Researcher: The target is the photolyase/cryptochrome alpha/beta domain of deoxyribodipyrimidine photo-lyase from Oryza sativa subsp. japonica.

Target sequence: GPVVYWMLRDQRLADNWALLHAAGLAAASASPLAVAFALFPRPFLLSARRRQLGFLLRGLRRLAADAAARHLPFFLFTGGPAEIPALVRRLGASTLVADFSPLRPVREALDAVVGDLRREAPGVAVHQVDAHNV

Starting minibinder: MPYRPLDVPLEPDETPQVFRSASGLRIVLHVRPPRSPSEPEVLLPSLQLPPDATPDDRRVYRRALDAALERYRRQLEQ

Predicted structure:
Amino acid sequence: GPVVYWMLRDQRLADNWALLHAAGLAAASASPLAVAFALFPRPFLLSARRRQLGFLLRGLRRLAADAAARHLPFFLFTGGPAEIPALVRRLGASTLVADFSPLRPVREALDAVVGDLRREAPGVAVHQVDAHNV
Amino acid sequence: MPYRPLDVPLEPDETPQVFRSASGLRIVLHVRPPRSPSEPEVLLPSLQLPPDATPDDRRVYRRALDAALERYRRQLEQ
């Protein structure tokens, strides 16, 4: 099944170690690769809504254009990270590769997603990669 | 490695918004409406562009993306 790279912070495809790892896994298993970006729920984003919304939207347009140039499926969720386990199940994904982030709200969202997958789709491999290099 | 588009099954509570190109490319925006007044709608755009995409395919890809981002923007402003 597909390898899904869950992009959390680094809104770039170039020089992205987690994406390179996901691409390697996909190539090794002759499986498709997809990028997923999950937007956080409304209360979190309202605190950043001012000028940052425009910046975010422009960044997402650039990211989608880069994905299109690479012919990578791009899945943008507006319901937040809670939608990632559903995507994994709907795609029949074999692997989820996730960024590592030191930010507490992001770590907590990641832990919840991993927990859901362990309960609901225990056959799915989960890889956490520090996209800021080790 | 051959291009393999990913199929995303429609859930019973989702409504598709379909964007079509002249060559037959389809990009589907899955929309799950709010389950209650306090919950947001959920969007899942299946943004996939094949290697042999035409200029019209690329325009349709951009249109579907813009539609998804506009719905997201409106959600945040409510």

Modeller: All structures and binding changes here are computed predictions, not laboratory measurements.

Researcher: The first variant combines Y3S, E14Y and Y61L. Binder Tyr3 rests on target His71, Glu14 forms a salt bridge with target Arg90, and helical Tyr61 lies against target Ala64 and Ala68, hydrogen-bonding to the former's backbone. What is the expected binding outcome?

Modeller: Probably greatly diminished binding, so the starting design remains the parent. The variant cannot be placed reliably, leaving no contacts to interpret. Losing two aromatic rings and a salt bridge could be costly, but no swap is isolated.

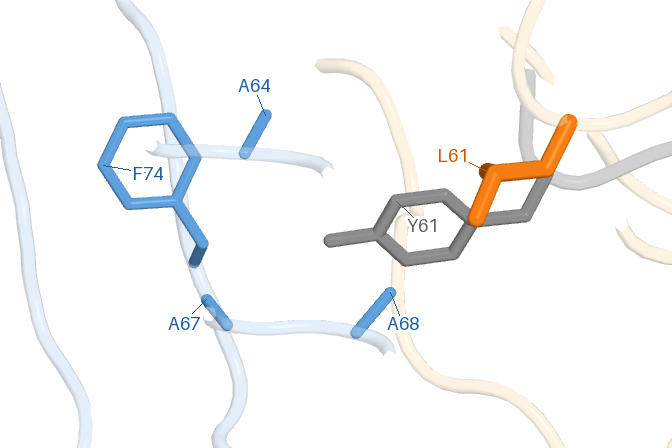
Y61L beside target Ala64, Ala67, Ala68 and Phe74, with the old side chain gray, the new one orange and target residues blue. Dashes in these pictures mark polar contacts in a single prediction; the text follows the consensus of the predictions, so the two can differ.

Researcher: Binder strand residue Val28 has no lasting target contact, while helical Arg62 sits near target Arg61. Should I expect V28T with R62A to boost binding?

Modeller: Yes, a boost is likely, and this becomes the parent. Neither new residue holds a target contact. Removing repulsion between two positive charges is the plausible reason, though V28T may contribute.

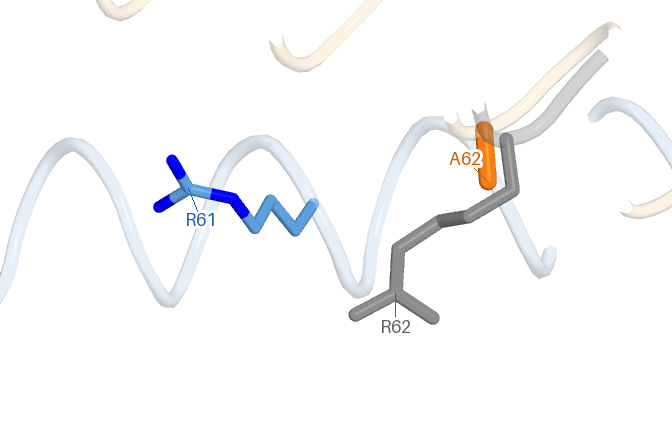
R62A beside target Arg61.

Researcher: In the binder's loops, Pro40 touches target Pro41, and Pro50's backbone hydrogen-bonds to target His71. Its helical Leu76 meets target Leu53. Are P40V, P50H and L76H likely to hurt the interaction?

Modeller: Yes, they probably hurt it, though the prediction is uncertain. The parent stays. Binder Val40 grazes target Thr78, His50 keeps the backbone bond, and His76 shifts to target Arg42 and Leu45. Polar histidine may suit that leucine-rich patch poorly.

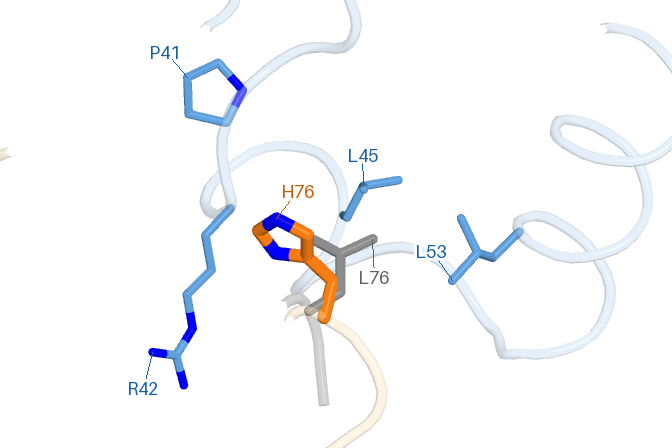
L76H among target Pro41, Arg42, Leu45 and Leu53.

Researcher: Binder loop residue Glu11 forms a salt bridge with target Arg90, strand residue Leu43 pairs with target Thr78, and helical Arg73 leans on target Leu57. What is expected from E11A, L43M and R73E?

Modeller: Probably diminished binding, so these are dropped. Binder Met43 and Glu73 preserve their predecessors' contacts, but Ala11 scarcely reaches the arginine. The lost charge pair is the likeliest cause.

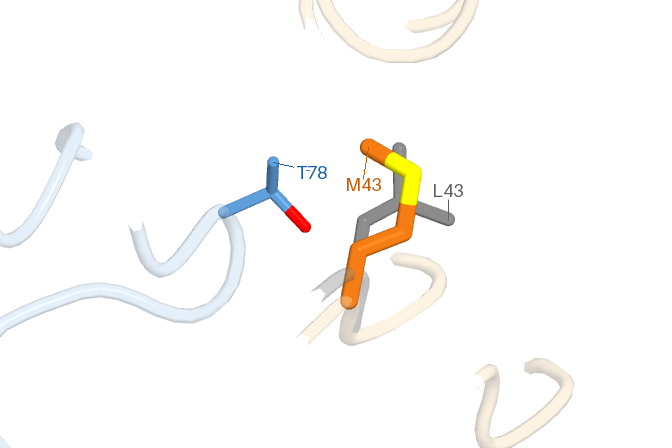
L43M beside target Thr78.

Researcher: In the binder's opening loop, Pro5 has no stable contact and Asp7 brushes target Arg90 and Leu91. Its strand residue Pro45 sits against target Leu76. Should P5F, D7P and P45V boost binding?

Modeller: Yes, a large boost is predicted, making this the parent. Binder Phe5 and Pro7 add no contacts, but Val45 gains a backbone hydrogen bond with target Leu76. Valine has the amide hydrogen that proline lacks, and it favors strands. Alongside, binder Leu44 gains contact with target Leu87, and binder Ser46 with target Phe75. Better strand pairing plausibly explains the gain, although all three swaps come together.

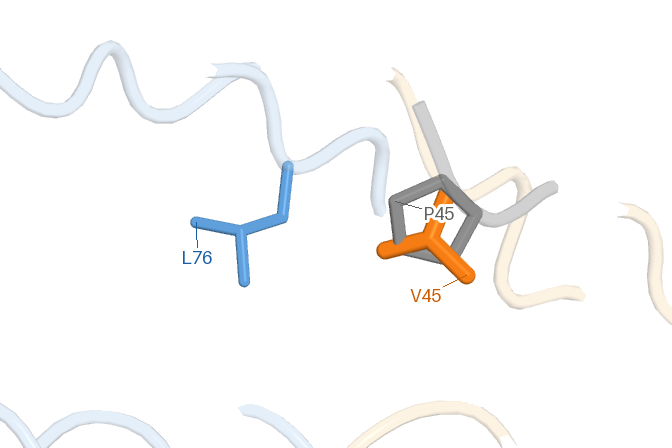
P45V beside target Leu76.

Researcher: On the binder's strands, Arg26 has no regular target partner, His30 skims target Arg90, and Leu43 pairs with target Thr78. Are R26Q, H30N and L43M likely to hurt?

Modeller: No, the interaction probably stays the same, and the parent is kept. All three positions behave as before. The bonds to target Thr78 use the binder's backbone, which may explain why methionine is tolerated.

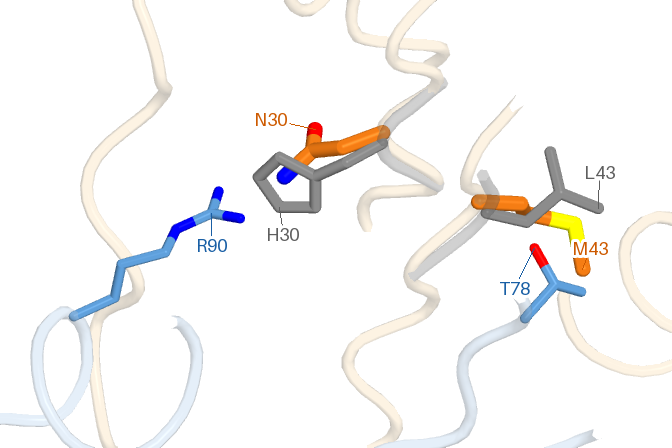
L43M and H30N with target Thr78 and Arg90.

Researcher: Binder loop residues Tyr3 and Pro40 lightly touch target His71 and Pro41, respectively, while strand residue Ser46 meets target Phe75. What outcome is expected for Y3T, P40K and S46M?

Modeller: Probably weaker binding, so the parent stands. Binder Met46 keeps the contact, Lys40 finds no steady partner, and Thr3 drifts toward target Pro32. Binder Leu6 loses target Pro2, Pro32 and Pro73, with binder Phe5 taking over the first two. That rearranged loop may fit less well.

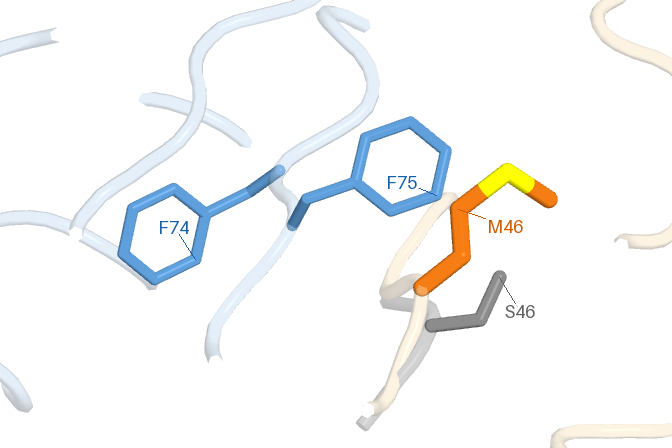
S46M beside target Phe74 and Phe75.

Researcher: Binder strand residue Glu14 pairs with target Arg90. On the binder's helix, Tyr72 contacts target Leu39, Leu57, Thr78 and the Phe40 backbone, while Leu76 contacts target Arg42, Leu45 and Leu53. Should I expect a boost from E14W, Y72V and L76A?

Modeller: No, expect no change, and the parent stays. Binder Trp14 loses the salt bridge, Val72 retains only target Leu39, and Ala76 only target Leu53. The contacts don't explain why these losses cost so little.

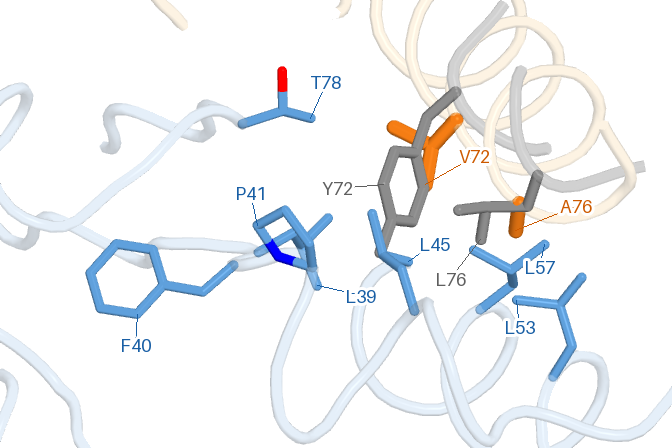
Y72V and L76A with target Leu39, Phe40, Pro41, Leu45, Leu53, Leu57 and Thr78.

Researcher: Binder Pro7 grazes target Arg90 and Leu91, Val45 pairs with target Leu76, and helical Val60 makes no consistent contact. Would P7R, V45L and V60I hurt?

Modeller: No, predicted binding is about the same, so none is kept. Binder Leu45 loses packing against target Leu76 but retains the backbone bond, suggesting that the bond matters more.

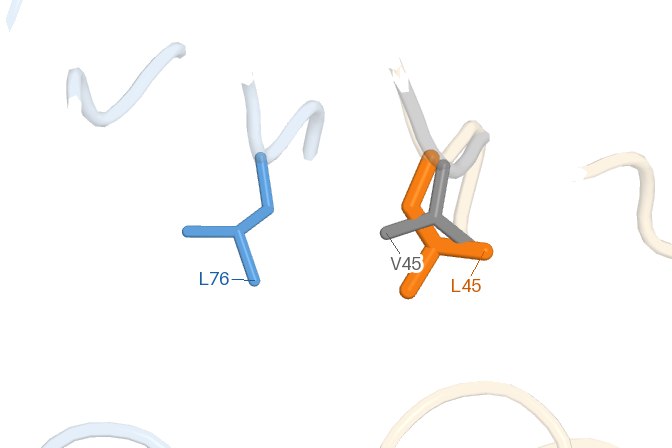
V45L beside target Leu76.

Researcher: Binder Arg26 and loop residue Glu39 lack steady contacts, while Leu43 lies along target Thr78. What should come of R26Q, E39A and L43M?

Modeller: Probably unchanged binding, with the same parent continuing. Binder Gln26 and Ala39 remain unengaged, and Met43 again preserves the backbone bonds, so the swaps seem to disturb little.

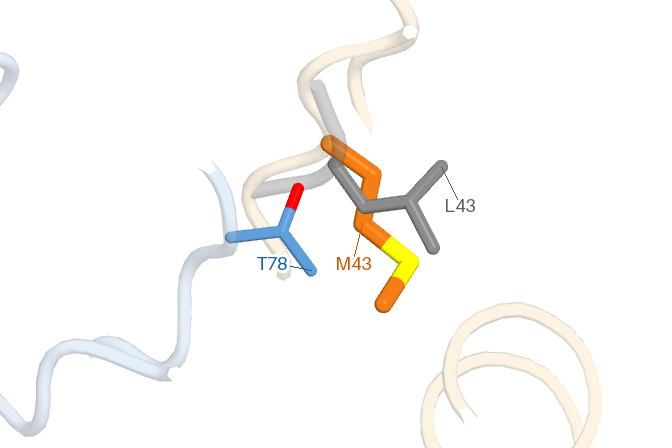
L43M next to target Thr78.

Researcher: Binder Tyr3 brushes target His71, which also hydrogen-bonds to binder Pro50's backbone. Binder strand residue Val42 meets target Glu83. Should Y3F, V42P and P50G strengthen binding?

Modeller: No, expect no change, so the parent holds. Binder Phe3 settles against target His71, Gly50 keeps the backbone bond, and Pro42 adds target Gly79. Losses elsewhere, including binder Leu44's contact with target Leu87, may offset the gains.

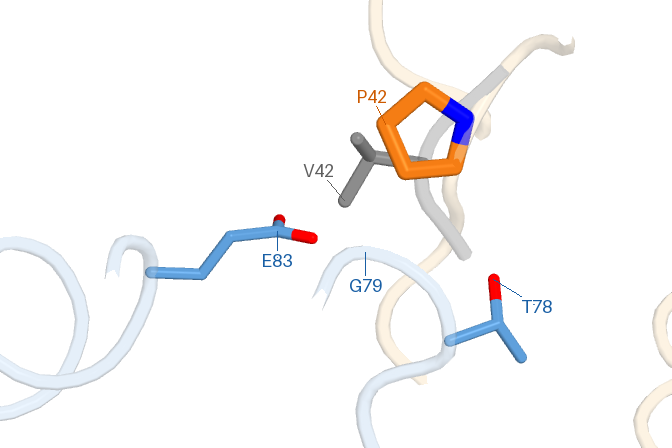
V42P with target Thr78, Gly79 and Glu83.

Researcher: Binder His30 just reaches target Arg90, loop residue Pro33 has no lasting partner, and Arg73 rests on target Leu57. Are H30Y, P33R and R73E likely to hurt?

Modeller: No, they should actually help slightly, and this becomes the parent. The contacts are unchanged and don't explain the predicted gain. Since R73E is tolerated here, and L43M elsewhere, E11A looks more responsible for the earlier decline.

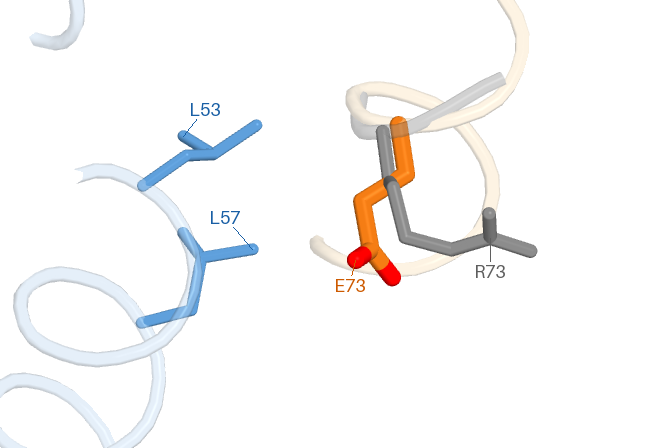
R73E beside target Leu53 and Leu57.

Researcher: Binder Leu43 and Val45 pair with target Thr78 and Leu76, respectively. What is the expected outcome of L43M with V45L?

Modeller: Probably unchanged binding, leaving the parent in place. Binder Leu45 again packs less, but both positions keep their backbone bonds, which appears sufficient.

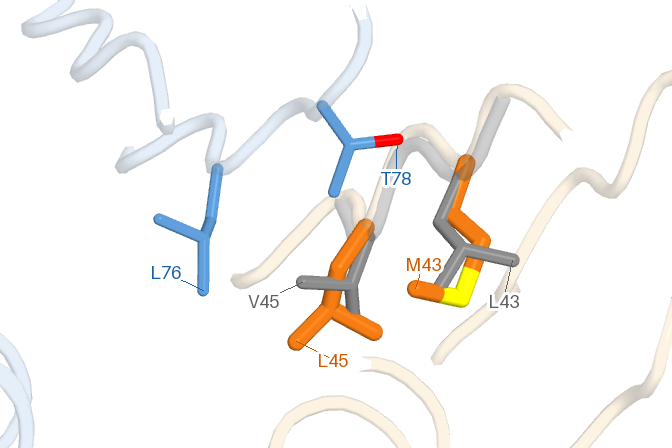
L43M and V45L along target Leu76 and Thr78.

Researcher: In the binder's loops, Arg4 touches target Pro32, while Leu49 touches target Ala68 and bonds through its backbone to target His71. Should I expect R4S and L49A to boost binding?

Modeller: No, expect no change, and neither is adopted. Both smaller residues keep their packing partners, although binder positions 49 and 50 lose their bonds to target His71. Those bonds may be dispensable.

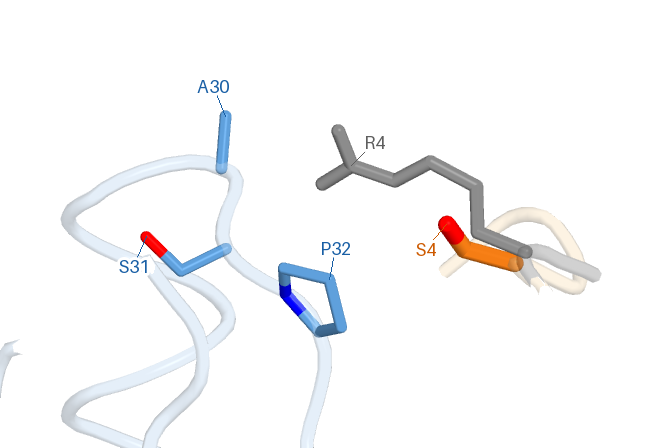
R4S beside target Ala30, Ser31 and Pro32.

Researcher: Which design is best overall?

Modeller: The one carrying P5F, D7P, V28T, H30Y, P33R, P45V, R62A and R73E. It has a confidently modelled interface and is predicted to bind far better than the start.

Final sequence: MPYRFLPVPLEPDETPQVFRSASGLRITLYVRRPRSPSEPEVLLVSLQLPPDATPDDRRVYARALDAALERYERQLEQ

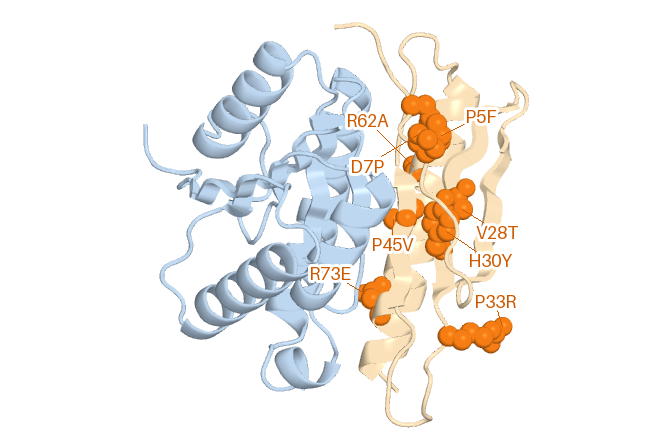
The final complex, with the target pale blue, the binder pale orange and side chains that differ from the start as orange spheres.

Researcher: What does this target want from a binder?

Modeller: The predictions favor a strand whose positions 43, 45 and 47 pair with the backbones of target Thr78, Leu76 and Phe74. Leucine or methionine suits position 43, and valine or leucine suits 45, where proline is best avoided. Hydrophobic binder Leu6, Val8 and Leu44 cover target Phe75.

They also favor complementary charges: binder Glu11 against target Arg89 and Arg90, binder Arg32 against target Glu83, and binder Asp66 against target Arg61, with a neutral residue at binder position 62. Binder Tyr61 seems worth keeping, whereas binder positions 49, 72 and 76 tolerate smaller side chains. Small polar residues at binder position 3, methionine at 46 and histidine at 76 look risky, though each is judged only alongside other swaps.